Q: The target is a PTS system protein from the Terrabacteria group: MKILAVCGMGLGSGLLLRMQAEKALKQLGVQADVEVSDMGSARALSATADLIITSEELAQQLGNVKPRVVTITNFVNLAEMVAKLEEALKDR
The starting design is an antibody Fv: VH: EVQLVESGGGLVQPGGSLRLSCAASGFTSNSSSMNWVRQAPGKGLEWVGQILSKDNSYTTHYAESVKGRFTISRDDSKNSLYLQMNSLKTEDTAVYYCAREDPATPGMLYWGQGTTVTVSS VL: DIVMTQTPLSLSVTPGQPASISCKSSQSLDPDIVAALNNWVLQKPGQSPQRLIYELSKRASGVPDRFSGSGSGTDFTLKISRVEAEDVGVYYCMQIFLTLTFGQGTKLEIK

Backbone model:
Amino acid sequence: MKILAVCGMGLGSGLLLRMQAEKALKQLGVQADVEVSDMGSARALSATADLIITSEELAQQLGNVKPRVVTITNFVNLAEMVAKLEEALKDR
Amino acid sequence: EVQLVESGGGLVQPGGSLRLSCAASGFTSNSSSMNWVRQAPGKGLEWVGQILSKDNSYTTHYAESVKGRFTISRDDSKNSLYLQMNSLKTEDTAVYYCAREDPATPGMLYWGQGTTVTVSS
Amino acid sequence: DIVMTQTPLSLSVTPGQPASISCKSSQSLDPDIVAALNNWVLQKPGQSPQRLIYELSKRASGVPDRFSGSGSGTDFTLKISRVEAEDVGVYYCMQIFLTLTFGQGTKLEIK
């Protein structure tokens, strides 16, 4: 499973998003590769991704893409990440 | 090779203005925030401010010590970062550095070589 | 506001001996997050800051293996296993949490 983490809210934000996603996936017992991406690459990479994690603002800019887009409001809130990934991955 | 090169430093009187530039090359994209950091003579490093990418609406943030006097802008077509400094004070005397991440190496900060601003009578 | 506190602020070391610099963050986030945001830079005399350690313990390209970073929670350590003359300068810890926060710096000199 391939997950794209798309962020640009400042220094370290991509690292934070990847780390929180990886921690949440471990709690959920899910095997996935989390890759940090910028907006310029995100549409092209989405063709081979199973899930996208990003902010609401960037999700709106992505528009219609094939994988499910999960929006995170607070990047340092692990409970939010766990809850939203659990919901997004229930059908898999 | 990633490279950041600052320019535009010089001697200016208190109350004057100066515009700094930073030319970037070798980064994988323009999706990273760009930052200004300064160092007064004999002092430590101090963050001045940042400008986010186009995808984040070029949002800016500033340290309290410069808010209202300094303006950060960028021109992605020239891979350049700018710092407009107005109402300069003697305490703004410093070497000014630009700094940014590269998306290929999240969490690693790249630095320029700096440009010197001297504010004195 | 995050405060980064370095100790000592000055260090005089005999060549070939080890050195250790401590840094504490006032950041109250999850310890794993705080640790991953920790970086070290070296500013040699007359030069710009150079990347040394990022993501707590990863050496930047070209950094000798005598440099190591470690830490847990909000407490971080930079170690130099054998100090050489080229290691003189000011060492800054810093956190990259959306913006930049720096420690006061530790000046390393050769005794």
How does it sit on the target?

A: The structures and every verdict on binding come from computation, not measurement. Binder residues are marked VH or VL and numbered sequentially along each chain; unmarked residues are the target's.

The Fv gathers around the target loop from Gly8 to Gly12. VH Asn35, VH Glu101, VH Leu109 and VL Leu100 surround Leu11, while VH Glu101 and VL Leu98 hydrogen-bond to the loop's backbone. VL also covers Val76 and the helix bearing Leu15, Leu16, Met19 and Lys23, and VH reaches Asp38, Met39 and Gln61. This design is our first reference.

Q: VH Asn56 lies against Gly8 and hydrogen-bonds to its backbone. What does N56L do?

A: The mutant ranks about the same, so the reference stays. Leucine touches Gly8, Met9, Glu57 and Leu58 but cannot make that hydrogen bond, and VH Ser31 loses its bond to Asp38. Wider packing and lost polar contacts may roughly cancel.

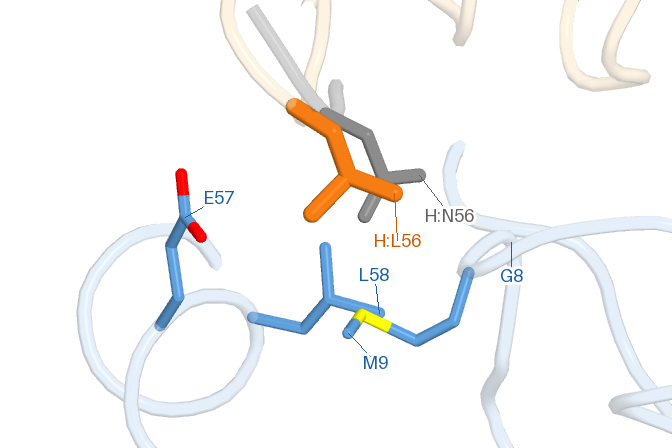
VH N56L is shown with the old side chain in gray, the new in orange, and target Gly8, Met9, Glu57 and Leu58 in blue. Here and below, any dashes link polar atoms that lie close in one sampled model; only those that persist from model to model count as bonds in the text.

Q: What about VH L52P + VL L100Q? Those leucines rest on Met9 and Leu11, respectively.

A: That mutant ranks far worse, and no reliable bound arrangement emerges. Proline may distort CDR-H2, and glutamine puts a polar group by the hydrophobic Leu11, but their effects cannot be separated.

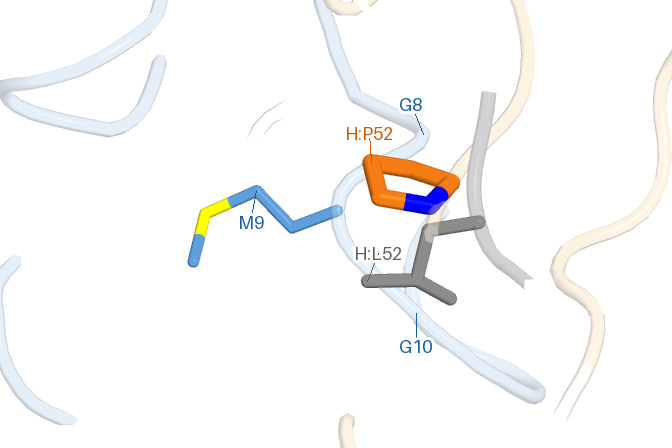
VH L52P is shown with target Gly8, Met9 and Gly10.

Q: VH Ser33 grazes Gly10 and Leu11, while VH Asp55 touches Met39 and bonds through its backbone to Gln61. How does VH S33P+D55Y fare?

A: It is a better predicted binder and becomes the reference. Proline settles on Gly10, and tyrosine keeps the old contacts while adding packing against Gln61. Nearby, VH Ser31 shifts its hydrogen bond from Asp38 to the Gly40 backbone, and VH Asn56 loses its bond to Gly8. Closer packing plausibly helps, though neither substitution can be credited alone.

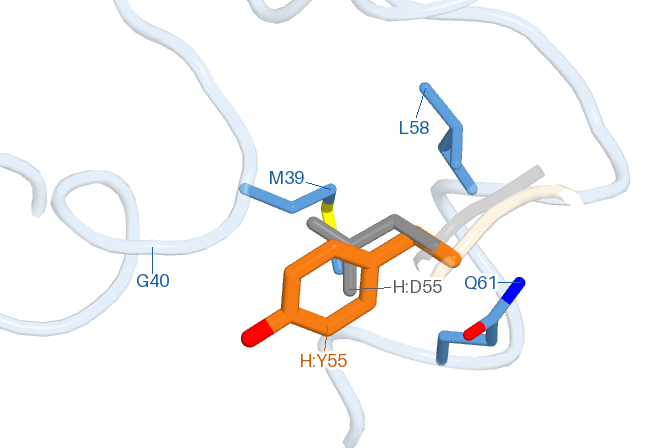
VH D55Y appears with target Met39, Gly40, Leu58 and Gln61.

Q: VL Ala36 now only brushes Leu15 and Met19. What happens with A36I?

A: The ranking hardly moves, and alanine stays. Isoleucine does rest against both helix residues, so added hydrophobic contact evidently need not improve the prediction.

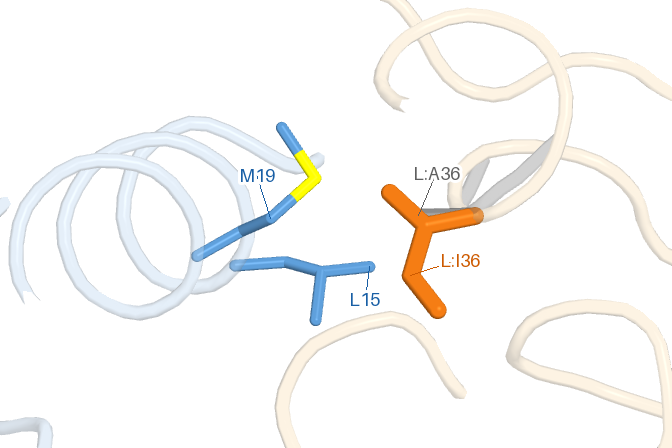
VL A36I sits beside target Leu15 and Met19.

Q: VH Glu101 touches Leu11 and hydrogen-bonds to the Gly12 backbone. And E101Y?

A: It is expected to be a much weaker binder. Tyrosine still meets Leu11, but the Gly12 bond disappears, as does the contact of VL Leu98 with Gly10. A carboxylate is well suited to accepting a bond from a backbone amide, and a bulky ring probably cannot reproduce that geometry.

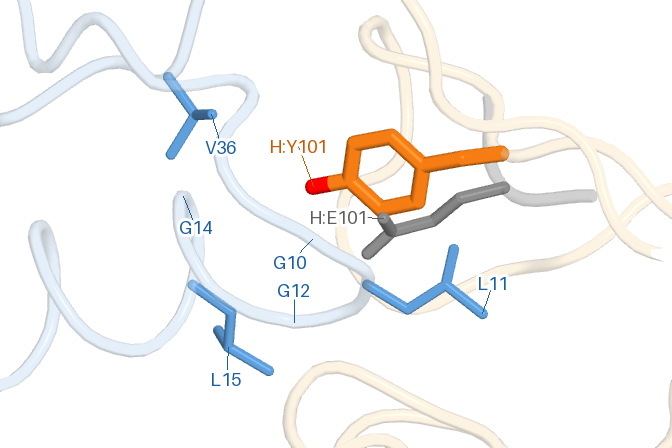
VH E101Y is drawn with target Gly10, Leu11, Gly12 and nearby residues.

Q: VL Thr99 has only a glancing contact with Leu11. Does T99I matter?

A: It ranks level with the reference and is not kept. Isoleucine finds no consistent partner on the target, suggesting that this side chain contributes little.

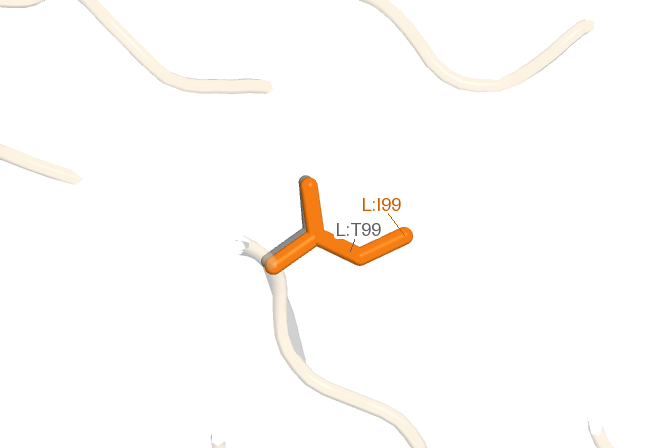
VL T99I is shown with no target residue near enough to draw.

Q: VL Leu29 leans on Val76. What about its isomer, through L29I?

A: Predicted binding is essentially unchanged, so leucine remains. Isoleucine only skims Val76, while VL Ile33 picks up Gln20 and VL Leu37 picks up Leu15, which may compensate.

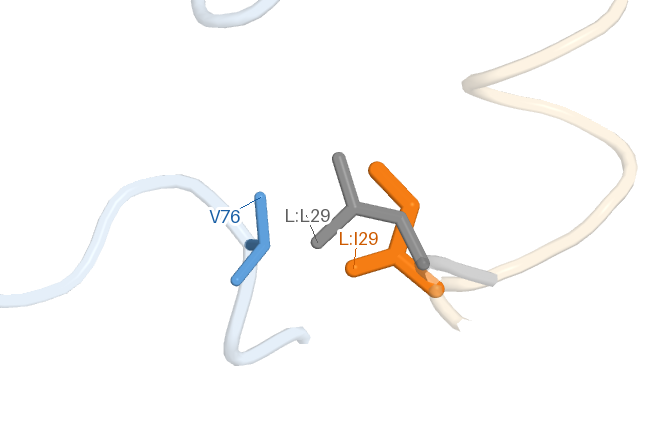
VL L29I appears next to target Val76.

Q: VL Glu55 touches Leu15 and forms a salt bridge with Arg18, and VL Ile96 just reaches Leu11 and Gly12. How does VL E55D+I96T compare?

A: It ranks worse. The shorter aspartate keeps the salt bridge but loses Leu15, while threonine rests on Leu11 and makes a backbone-to-backbone bond with Gly12. Losing Leu15 may outweigh those gains, though either substitution could be responsible.

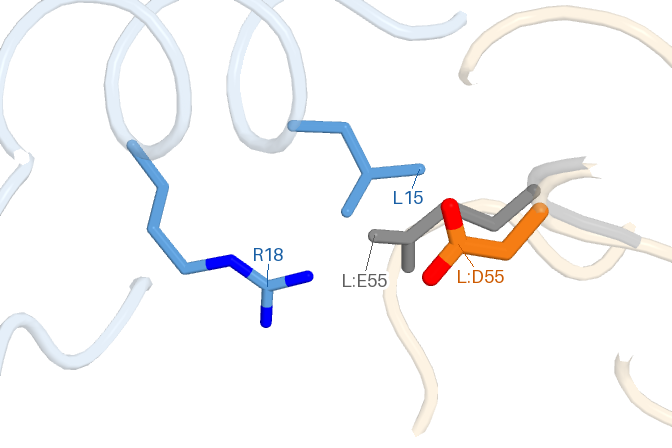
VL E55D is shown with target Leu15 and Arg18.

Q: VH Ser31 sits against Asp38 and bonds to the Gly40 backbone. What does S31R give?

A: A poorer predicted binder. Arginine makes only faint contact with either residue and no salt bridge to Asp38. The spot seems to suit a small hydrogen-bonding residue more than a long one of complementary charge.

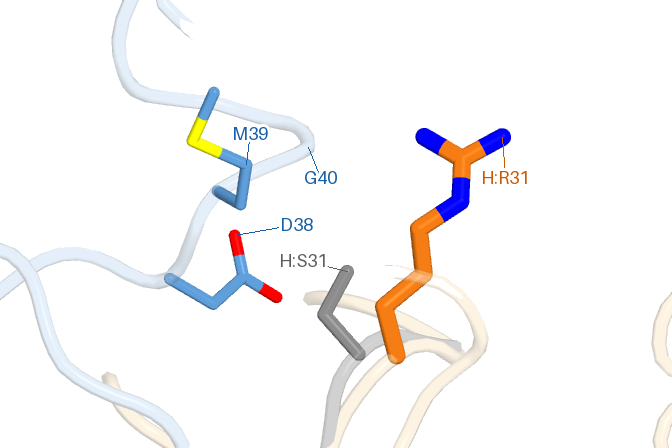
VH S31R is drawn beside target Asp38, Met39 and Gly40.

Q: Back at VL Glu55, with its Leu15 contact and Arg18 salt bridge, what does E55I do?

A: It ranks about equally, and glutamate is retained. Isoleucine keeps Leu15 and gives up the bridge, while VL Lys58 no longer lies near the like-charged Arg18. Either the bridge is worth little, or reduced repulsion offsets its loss.

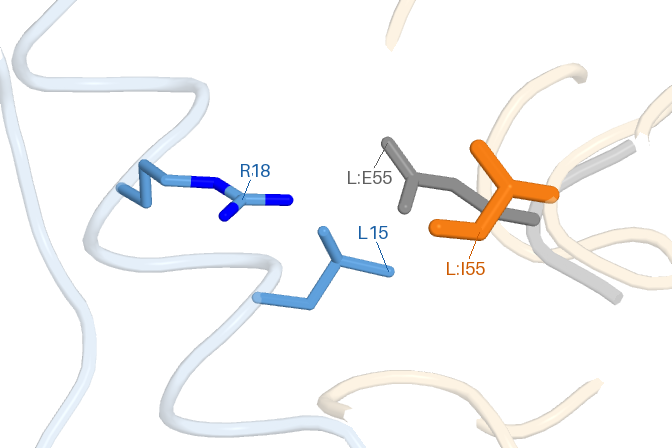
VL E55I appears with target Leu15 and Arg18.

Q: And VH E101G + VL E55S, replacing the glutamate at Leu11 and Gly12 along with the one at Leu15 and Arg18?

A: This is a far poorer predicted binder, with no dependable placement on the target. Glycine removes the side chain that bonds to Gly12, a likely cost given VH E101Y, but the serine may contribute too.

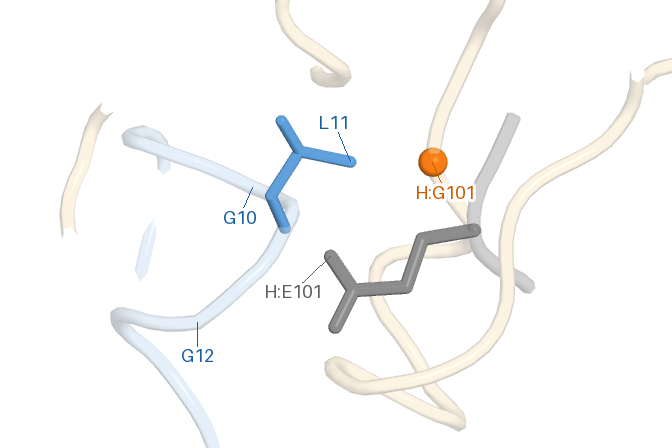
VH E101G is shown with target Gly10, Leu11 and Gly12.

Q: VH Ser32 scarcely meets Asp38. How does S32V do?

A: It ranks better and is carried forward as the reference. Valine has no lasting contact with the target, although VH Asn56 gains packing on Gly8. The contacts do not really explain the result; an effect on the shape of CDR-H1 is one possibility.

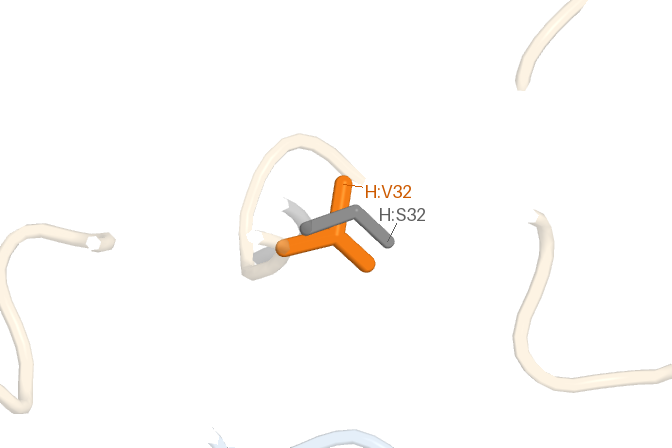
VH S32V is shown with no target residue within drawing range.

Q: VH Gln50 hydrogen-bonds to the Leu11 backbone, and VL Asp32 forms a salt bridge with Lys23. What about VH Q50H + VL D32R?

A: Much weaker binding is expected. Neither new residue holds a steady contact with the target. Histidine may not reach the backbone as glutamine does, and arginine brings positive charge toward a lysine, but the share of each is unknown.

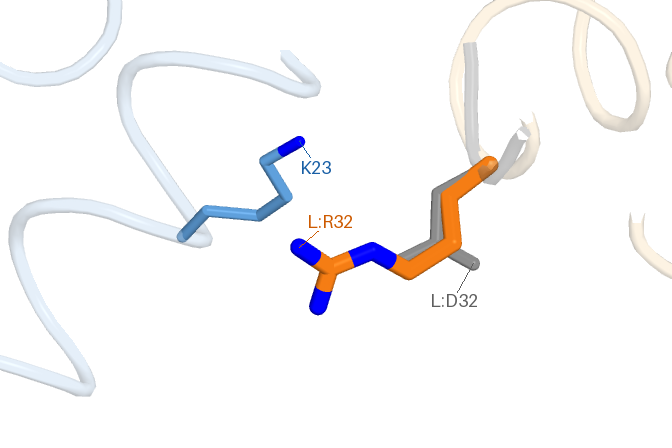
VL D32R is drawn with target Lys23.

Q: VH Pro106 nestles against Leu15 and Val36. What follows from P106Q?

A: The mutant ranks worse. Glutamine keeps Val36 and adds a hydrogen bond to the Gly14 backbone, but loses Leu15. The new bond apparently does not replace proline's nonpolar packing or its restraint on the loop.

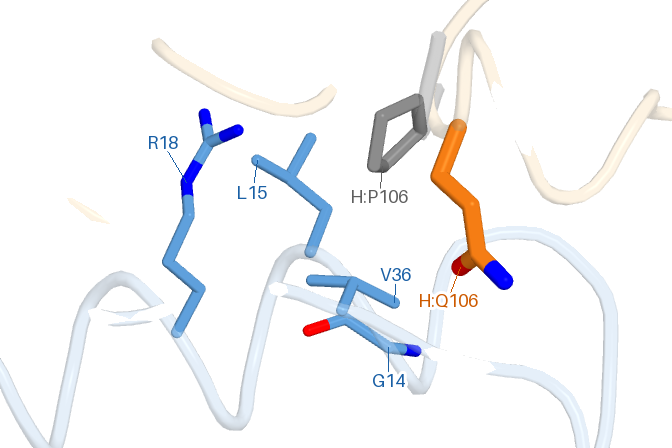
VH P106Q appears among target Gly14, Leu15, Arg18 and Val36.

Q: In the present reference, VH Asn56 simply rests on Gly8. What does N56L do here?

A: Here it is a better predicted binder, and it becomes the reference. Leucine again spans Gly8, Met9, Glu57 and Leu58. VH Ser31 gains a backbone bond to Asp38 and VH Pro33 reaches Gly8, although some contacts go, including the bond from VH Tyr55 to Gln61. Asparagine has already lost its Gly8 hydrogen bond in this background, so replacing it probably costs less than in the starting design.

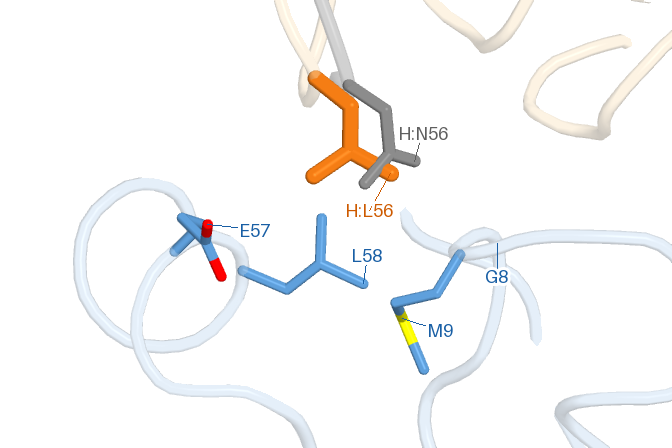
VH N56L is shown with target Gly8, Met9, Glu57 and Leu58.

Q: With VH Leu56 touching Gly8, Met9, Glu57 and Leu58, what does L56G do?

A: It ranks far worse. Glycine manages only a light touch on Met9, and VH Ser31 loses its backbone bond to Asp38. This suggests that the patch needs a side chain to fill it, though added flexibility may also hurt.

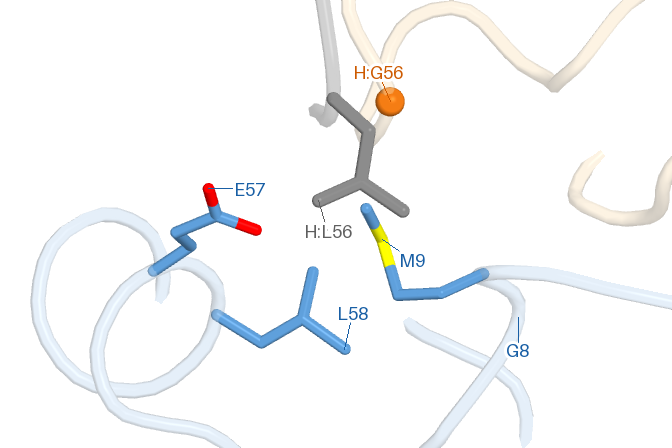
VH L56G is drawn with target Gly8, Met9, Glu57 and Leu58.

Q: VH Pro103 lies on Ser37 and Asp38. How about P103I?

A: There is no real change in rank, and proline stays. Isoleucine keeps both contacts and adds Val36, so the position seems to accept either nonpolar shape.

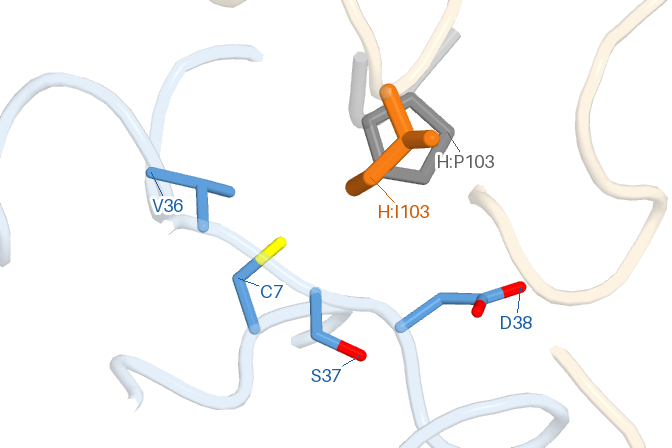
VH P103I appears beside target Cys7, Val36, Ser37 and Asp38.

Q: Returning to VH Pro106, on Leu15 and Val36, what does P106G do?

A: It is expected to be a weaker binder. Glycine loses both partners and only grazes Gly12, while VH Ser31 lets go of Asp38. New contacts around Leu11 appear not to make up for this. As with glutamine, lost packing and a looser loop are the likely causes.

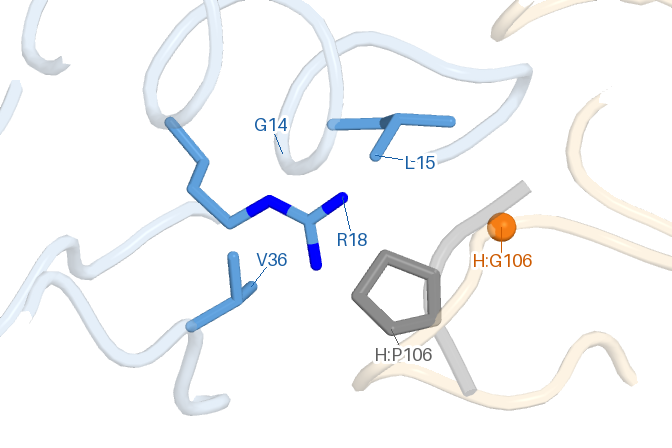
VH P106G is shown with target Gly14, Leu15, Arg18 and Val36.

Q: Which design ranks best overall?

A: The one carrying VH S32V+S33P+D55Y+N56L, with VL unchanged. It ranks far better than the start, and its interface is predicted with confidence. Its sequence is: VH: EVQLVESGGGLVQPGGSLRLSCAASGFTSNSVPMNWVRQAPGKGLEWVGQILSKYLSYTTHYAESVKGRFTISRDDSKNSLYLQMNSLKTEDTAVYYCAREDPATPGMLYWGQGTTVTVSS VL: DIVMTQTPLSLSVTPGQPASISCKSSQSLDPDIVAALNNWVLQKPGQSPQRLIYELSKRASGVPDRFSGSGSGTDFTLKISRVEAEDVGVYYCMQIFLTLTFGQGTKLEIK

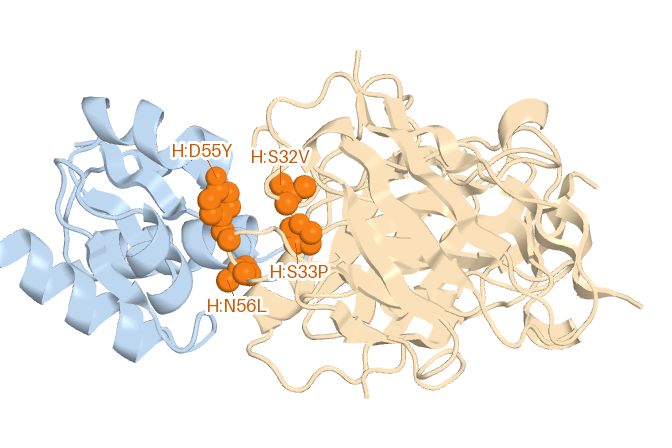
The whole final complex shows the target in pale blue, the binder in pale orange, and side chains that differ from the start as orange spheres.

Q: What does this target want from a binder?

A: The predictions favor enclosing Leu11 while hydrogen-bonding to the backbone of its glycine-rich loop. That means keeping VH Glu101 for Gly12 and, on the less direct evidence of paired substitutions, VH Gln50, VH Leu52 and VL Leu100. Around that core, they favor nonpolar packing from VH Pro106 on Leu15 and Val36, and from VH Leu56 between Met9 and Leu58 once the other VH substitutions are present. They also favor a small polar residue at VH 31, the pair VH Pro33 and VH Tyr55, and VH Val32 for reasons that remain unclear. Along the helix, the preferred designs keep VL Asp32 opposite Lys23 and a residue at VL 55 that reaches Leu15, whether charged or not.

The substitutions tried at VL 29, VL 36, VL 99 and VH 103 make little difference. The predictions argue against glycine at VH 56 or VH 106, glutamine at VH 106, arginine at VH 31 and giving up the Gly12 hydrogen bond, and probably against positive charge facing Lys23.